The target was the ASCH domain-containing protein from miscellaneous Crenarchaeota group-15 archaeon DG-45.

Target sequence: MGLIFKKEHIELVLLGVKTQTRRRHKHRLKAGRIYDVKTSWTHRTGHKILITKVYTQRLRDITPEEAAKEGNYTIGEFVYVWMRINGEWNPNEFVVVYEFKVVTQPAHPVRLKGFLW

Starting minibinder sequence: MTEKEYFNKKMGKILKEYGKYFTDEDYKEIFKEPISPNRKGFYRFRRKARKILKEKGINTDNI

Computed backbone of the complex, before any changes:
């Protein structure tokens, strides 16, 4: 189980730049649990994230600090990215916010082969 | 070009070129109302952006 990210966001997640994601749909991810970083329903990257906080937020209430956590965005850049992904900007809708950090993998599992190049 | 493609291209260009002039308060004002990804949504966004830039003394003839 995990979260699917756009390709450009996965790099930001792995770098620790992106530490929040806002989702319209209820994902049953819980704080304190570790999940896969995925590119699709069927493709896991081998990287994992720990969900550190889950809360509900009205979209318009996003702060500059939260927009930075979404991918080093200004609020305007976040709205632009949101519209490209979700197809509209509805500032009064509620979303679930997942805050997370990348989990450091223990010694040389199979997935480190792609990482070591 | 679809309405969504038009919107994304035009809004993206403004944010790239002029985004540095907007404060967080400016962005909050621009995006406090719904925006559709079409020509009308872009014109609404542009109108608000131009107003703010003009108040700051920034040339908006290319927007």
């Amino acid at each position: 189980m995990g979260l699917i990210f756009k390709k450009e966001h996965i790099e930001l997640v792995l770098l620790g730049v992106k530490t929040q994601t806002r989702r319209r749909h209820k994902h049953r991810l819980k704080a304190g649990r570790i999940y896969d970083v995925k590119t699709s329903w069927t493709h896991r990257t081998g990287h994992k994230i720990l969900i550190t906080k889950v809360y509900t937020q009205r979209l318009r209430d996003i702060t500059p600090e939260e927009a930075a956590k979404e991918g080093n965005y200004t609020i305007g850049e976040f709205v632009y990215v949101w519209m490209r992904i979700n197809g509209e900007w509805n500032p009064n809708e509620f979303v679930v916010v997942y805050e997370f950090k990348v989990v450091t993998q223990p010694a040389h599992p199979v997935r480190l082969k792609g990482f070591l190049w | 070009m679809t309405e969504k493609e038009y919107f994304n291209k035009k809004m993206g260009k403004i944010l790239k070129e002029y985004g540095k002039y907007f404060t967080d308060e400016d962005y909050k004002e621009i995006f406090k109302e719904p925006i559709s990804p079409n020509r009308k949504g872009f014109y609404r966004f542009r109108r608000k952006a131009r107003k703010i830039l003009k108040e700051k003394g920034i040339n908006t003839d290319n927007i």

All structures, and all judgments of whether a substitution helped, harmed or preserved binding, came from computation rather than measurement.

## Candidate 1: F7->L and L15->F

Two substitutions were made in binder helix 1: F7->L, where phenylalanine had rested against target M83, and L15->F, where leucine had contacted target Y80. Predicted binding was greatly reduced relative to the starting design, which served as the reference. No reliable bound arrangement emerged. Loss of the ring beside M83 or crowding beside Y80 could have been responsible, but the two effects were not separated.

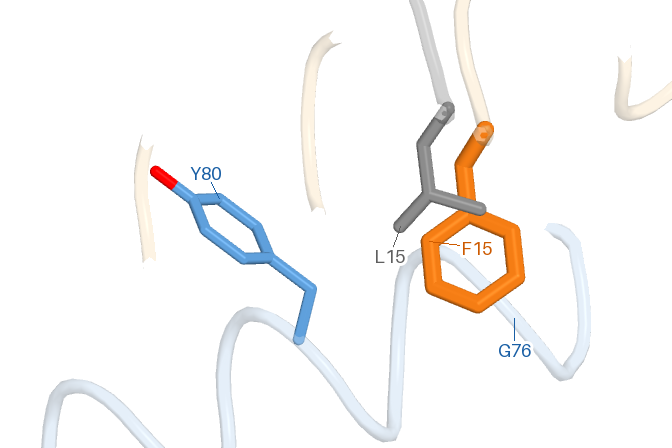
The binder's L15->F substitution, with the old side chain in gray, the new one in orange and target G76 and Y80 in blue. Throughout, dashed lines are the polar contacts of just the one model drawn; only those that persist from model to model count as bonds in the text.

## Candidate 2: K4->R

K4->R replaced a helix 1 lysine that only grazed target M83, R84 and G87. The candidate underperformed the reference in silico. Arginine retained the positive charge, and with the binder's placement uncertain, no contact explained the decline.

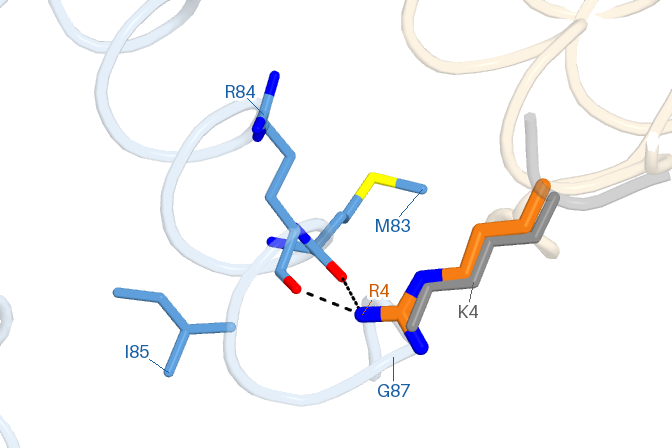
Binder K4->R near target M83, R84, I85 and G87.

## Candidate 3: F7->I and G12->S

In helix 1, F7->I replaced the ring lying against target M83, and G12->S added a side chain where glycine had brushed target Y80. Predicted binding fell sharply, and the complex could not be modelled with confidence. Like candidate 1, this one lacked F7, suggesting that a branched aliphatic residue was a poor substitute, although each also carried a second substitution.

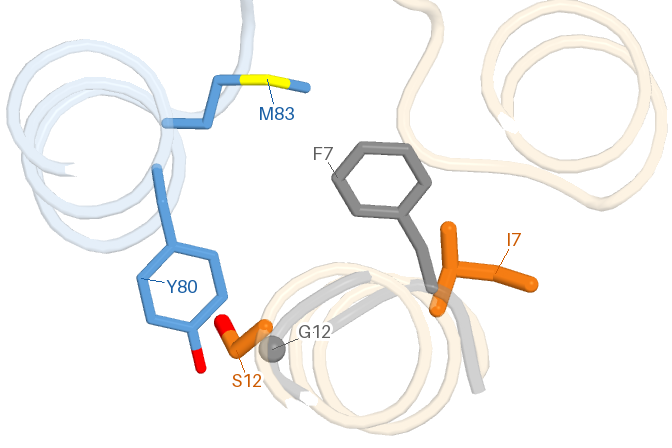
Binder G12->S and F7->I, overlaid on the earlier design's pose, with target Y80 and M83.

## Candidate 4: L15->Y

The helix 1 leucine adjoining target Y80 was changed alone, by L15->Y. Predicted binding was reduced, and the new contacts could not be established. Together with candidate 1, this hinted that the site accommodated leucine more readily than a large, rigid ring.

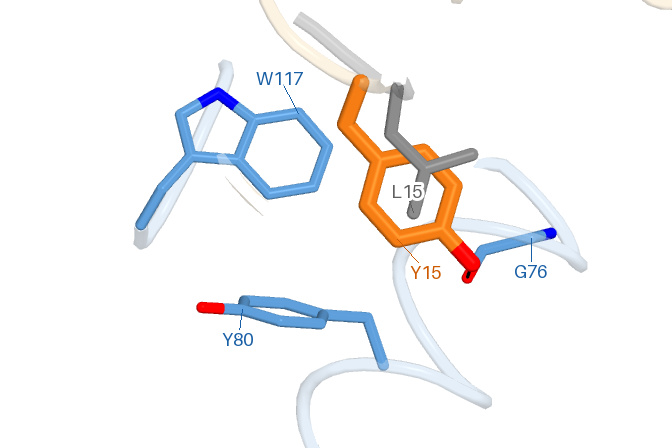
Binder L15->Y with target G76, Y80 and W117.

## Candidate 5: K32->L and E33->T

K32->L and E33->T removed adjacent charges from the binder loop after helix 2. The lysine had lightly touched target R60 and P91, and the glutamate target W89 and P91. In silico, the pair underperformed the reference. No dependable complex was obtained; the substitutions may have altered the loop's shape or solvation.

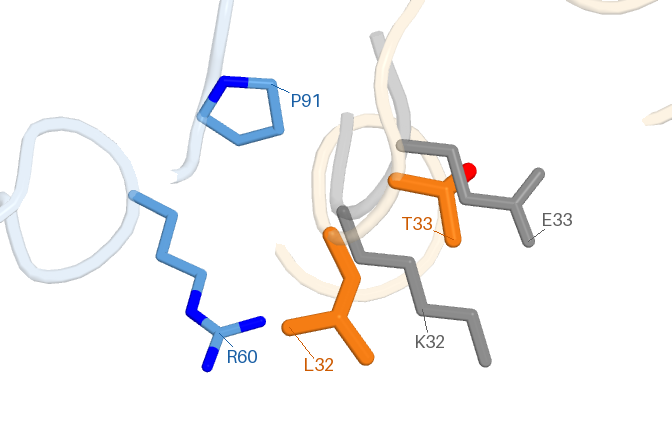
Binder K32->L and E33->T near target R60 and P91.

## Candidate 6: F31->R

F31->R replaced a helix 2 residue that nestled against target G76, V79 and W89 and formed a backbone hydrogen bond to W89. A large reduction in predicted binding followed, with no well-defined binding mode. Arginine probably brought a charge that was costly to bury into a hydrophobic patch suited to phenylalanine.

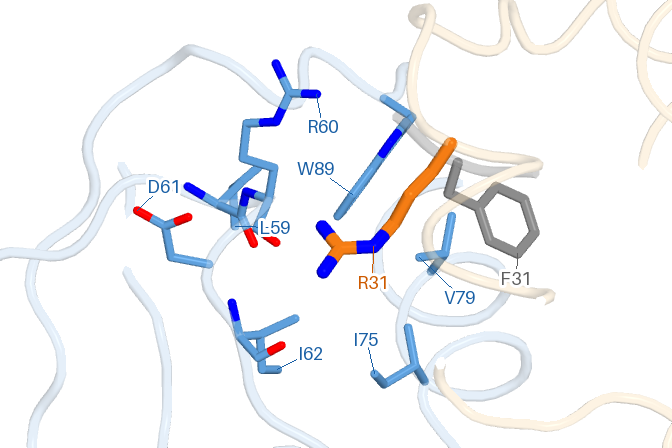
Binder F31->R, overlaid on the earlier design's pose, with target residues including I62, I75, V79 and W89.

## Candidate 7: P34->W

P34->W exchanged the binder loop proline that sat against target P91 for tryptophan. This candidate underperformed by a wide margin in silico and could not be placed reliably on the target. Proline restricts the backbone, so it may have positioned neighbouring binder I35, which shared a backbone-to-backbone hydrogen bond with target W89.

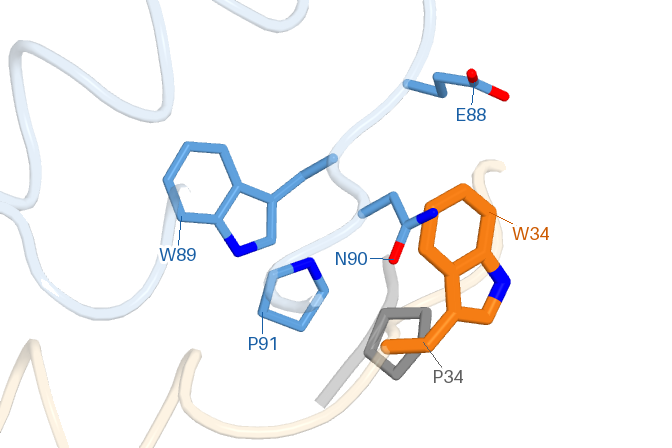
Binder P34->W beside target E88, W89, N90 and P91.

## Candidate 8: M11->F

M11->F replaced a helix 1 methionine in contact with target Y80. Predicted binding was greatly improved, and the candidate became the reference. Binder F11 still engaged Y80, while the backbone hydrogen bond from binder N8 to that residue disappeared. A rigid ring plausibly offered the tyrosine a broader packing surface than flexible methionine had, outweighing the lost bond.

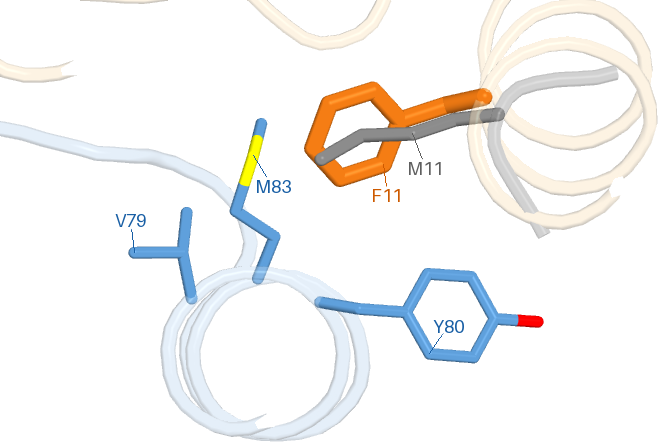
Binder M11->F with target V79, Y80 and M83.

## Candidate 9: Y27->W and K28->Y

Helix 2 received Y27->W and K28->Y. The original tyrosine had covered target I75 and G76, while the lysine had contacted I75 and hydrogen-bonded to the backbone of target I62. The candidate outperformed the reference in silico, and both substitutions were carried forward.

The new residues kept the same partners and the hydrogen bond, and binder F11 additionally reached target V79. Larger aromatic surfaces may have shielded hydrophobic I75 better, but neither substitution could be credited alone.

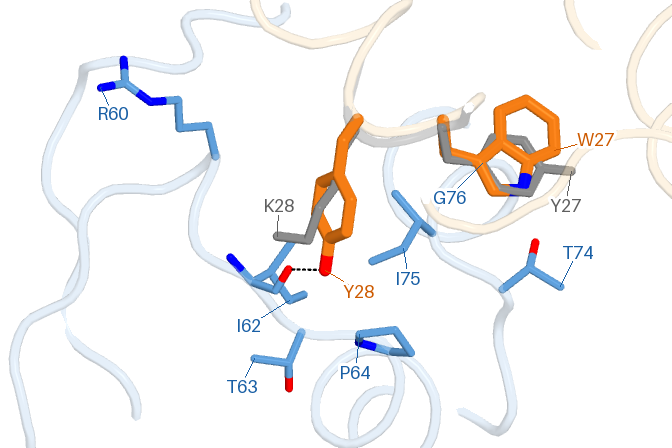
Binder K28->Y and Y27->W with target residues including I62, P64, I75 and G76.

## Candidate 10: K4->R and D24->M

K4->R, at the lysine skirting target M83, R84 and G87, was combined with D24->M, at a helix 2 aspartate touching target P64. Predicted binding was strongly reduced.

Binder R4 hydrogen-bonded to the backbone of target M83 and R84, and binder M24 contacted target I75 instead of P64. Binder Y28 lost both its I75 contact and its bond to target I62, and binder F11 lost target V79. Methionine may have displaced Y28, although K4->R had already been unfavorable alone.

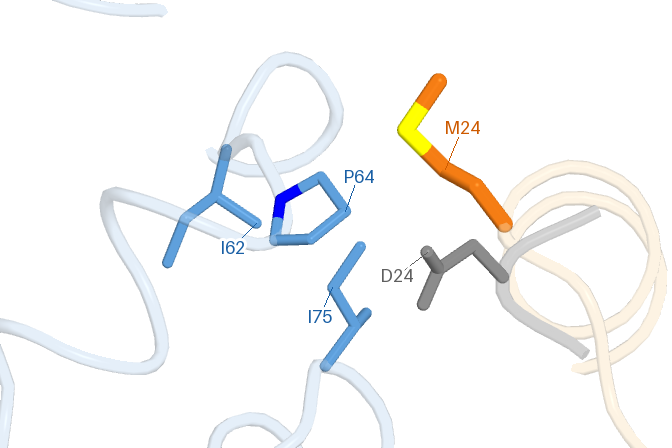
Binder D24->M near target I62, P64 and I75.

## Candidate 11: P34->I

P34->I put isoleucine in place of the loop proline adjoining target P91. The result fell far below the reference in silico. Binder I34 contacted target N90 instead, suggesting that hydrophobicity alone could not reproduce proline's fit or backbone constraint.

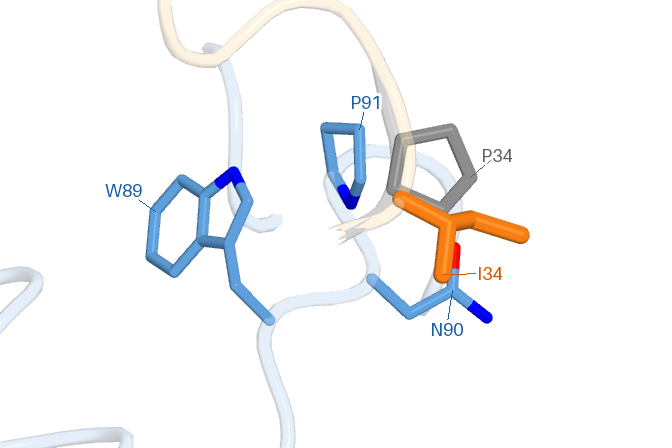
Binder P34->I beside target W89, N90 and P91.

## Candidate 12: E33->W

E33->W replaced the loop glutamate that made glancing contact with target W89 and P91. Predicted binding was essentially unchanged, and the reference was retained. Tryptophan touched the same residues just as lightly, so its extra surface apparently found little to cover.

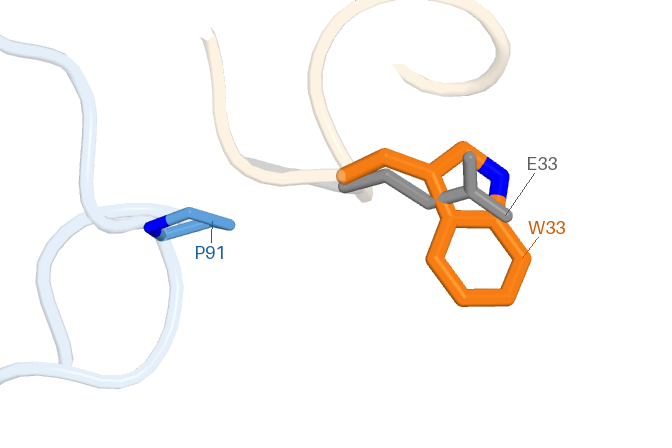
Binder E33->W near target P91.

## Candidate 13: P34->W

P34->W was applied to the current reference, where the proline still lay against target P91. Predicted binding again dropped steeply. Binder W34 contacted target E88 and N90 instead; elsewhere, binder P37 gained target M83 and binder F11 lost target V79. As with isoleucine, the likely cost was the loss of proline's compact fit and its control of the loop.

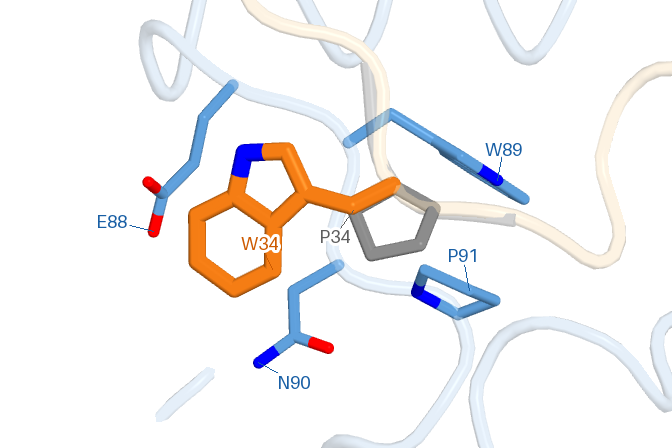
Binder P34->W with target E88, W89, N90 and P91.

## Candidate 14: P37->L

Further along the loop, P37->L replaced a proline that rested on target G87 and E88. The candidate roughly matched the reference in silico and was not adopted. Leucine kept both partners and added target M83, while binder K4 gained a hydrogen bond to the G87 backbone. However, binder I35 lost M83 and binder F11 lost target V79, so gains and losses may have cancelled.

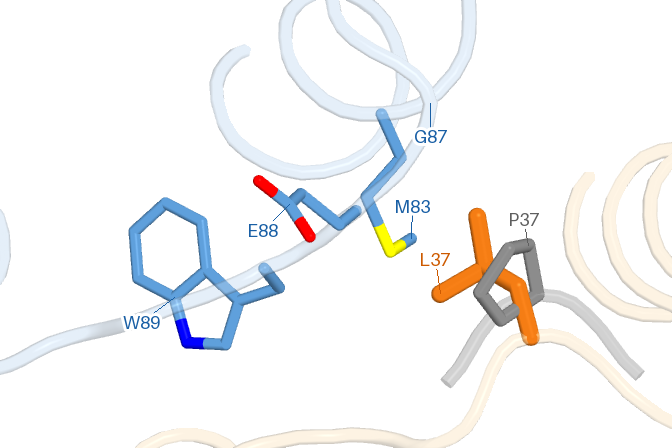
Binder P37->L with target M83, G87, E88 and W89.

## Candidate 15: N8->F

N8->F replaced a helix 1 asparagine that now only brushed target Y80 and R84. Predicted binding improved, making this the new reference. Binder F8 packed against target Y80, M83 and R84, and binder P37 exchanged its contact with target E88 for one with M83. The ring probably extended the hydrophobic interface beside binder F11, using the nonpolar portion of the arginine side chain as well.

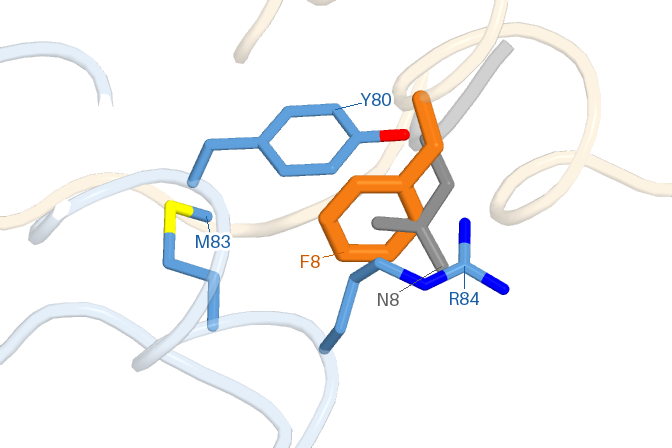
Binder N8->F with target Y80, M83 and R84.

## Candidate 16: T2->S and K32->S

T2->S altered a binder residue with no persistent target contact, and K32->S shortened the loop lysine that grazed target R60 and P91. Predicted binding stayed about level, and neither was kept. Binder S2 remained unengaged, S32 only skimmed target P91, and binder F11 lost target V79. Neither original side chain appeared essential.

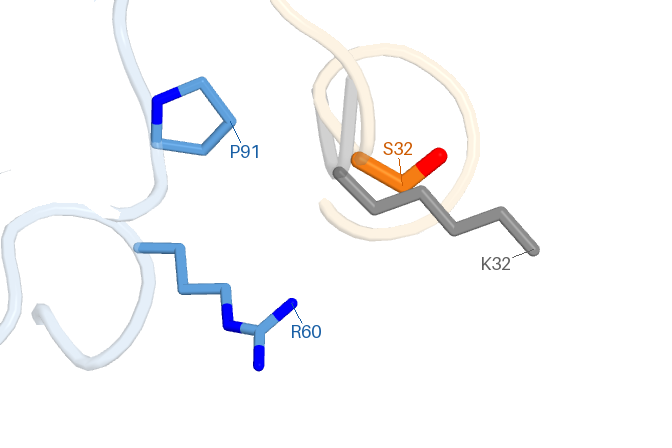
Binder K32->S near target R60 and P91.

## Candidate 17: R46->K

R46->K changed a helix 3 arginine that had no sustained contact with the target. There was no appreciable change in predicted binding, and the reference stood. Lysine preserved the charge and likewise stayed off the interface. Binder F11 again lost target V79, suggesting that this contact mattered little.

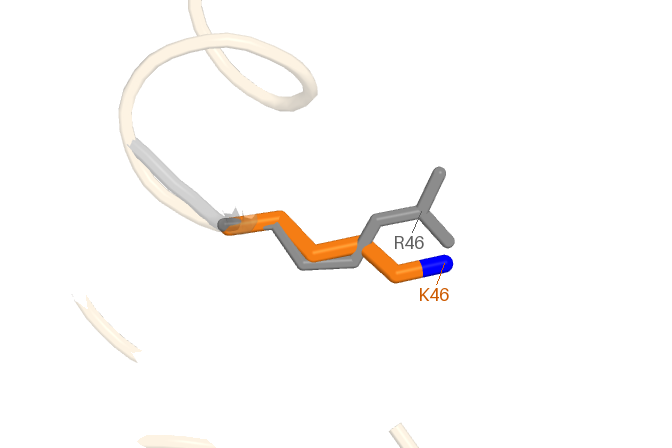
Binder R46->K, with no target residue near enough to be drawn.

## Candidate 18: E33->D

E33->D shortened the acidic loop residue at the fringe of target W89 and P91. The candidate performed much like the reference in silico and was not carried forward. Aspartate made the same faint contacts, while binder Y28 lost its packing against target I75. Tolerance of both aspartate and tryptophan implied a peripheral role for binder position 33.

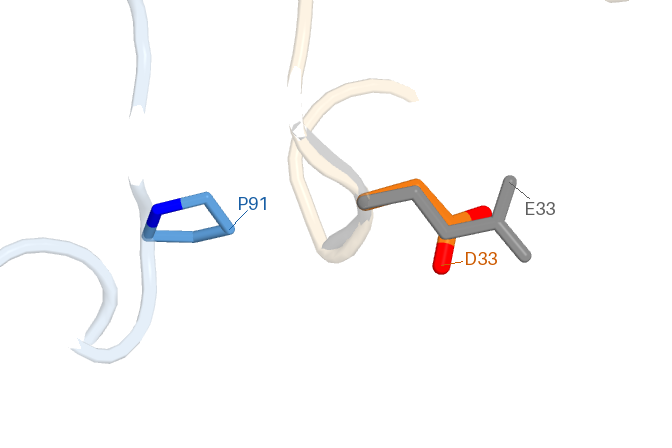
Binder E33->D near target P91.

## Final design and target preferences

Candidate 15 was the best design overall, combining N8->F, M11->F, Y27->W and K28->Y. It far outperformed the starting design in silico, and its interface was predicted with confidence.

Final minibinder sequence: MTEKEYFFKKFGKILKEYGKYFTDEDWYEIFKEPISPNRKGFYRFRRKARKILKEKGINTDNI

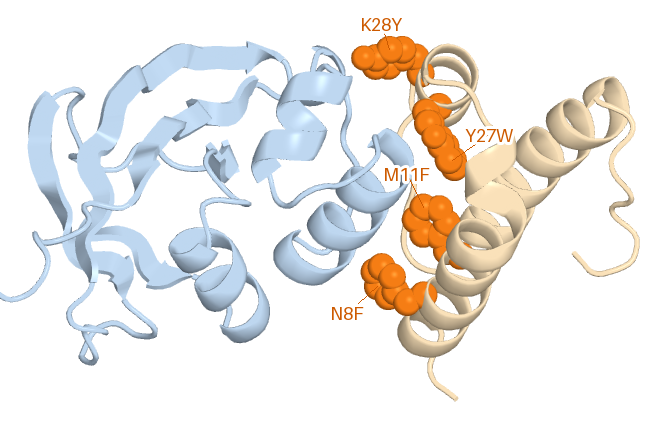
The final complex, with the target in pale blue, the binder in pale orange and side chains that differ from the start as orange spheres.

The predictions favored an aromatic face on binder helix 1 against target V79, Y80, M83 and R84. Phenylalanine gave a large gain at binder position 11 and a further gain at position 8. Rings were not favored everywhere: leucine was preferred at position 15, beside target G76 and Y80. Keeping binder F7 against target M83 also appeared advisable, although it was only changed in pairs.

On binder helix 2, the favored arrangement placed W27 and Y28 together over target I75, with Y28 hydrogen-bonded to the target I62 backbone. Binder D24 remained beside target P64, and F31 supplied a hydrophobic ring for target G76, V79 and W89.

In the binder loop, the predictions favored proline at position 34 against target P91. Binder I35, never substituted, contributed hydrophobic packing and a backbone hydrogen bond with target W89. Position 37 accepted proline or leucine, and positions 32 and 33 tolerated some changes without gain, though not K32->L with E33->T. The predictions argued most clearly against replacing binder P34 or placing arginine at position 31, and also disfavored tyrosine at position 15 and K4->R, alone or with D24->M.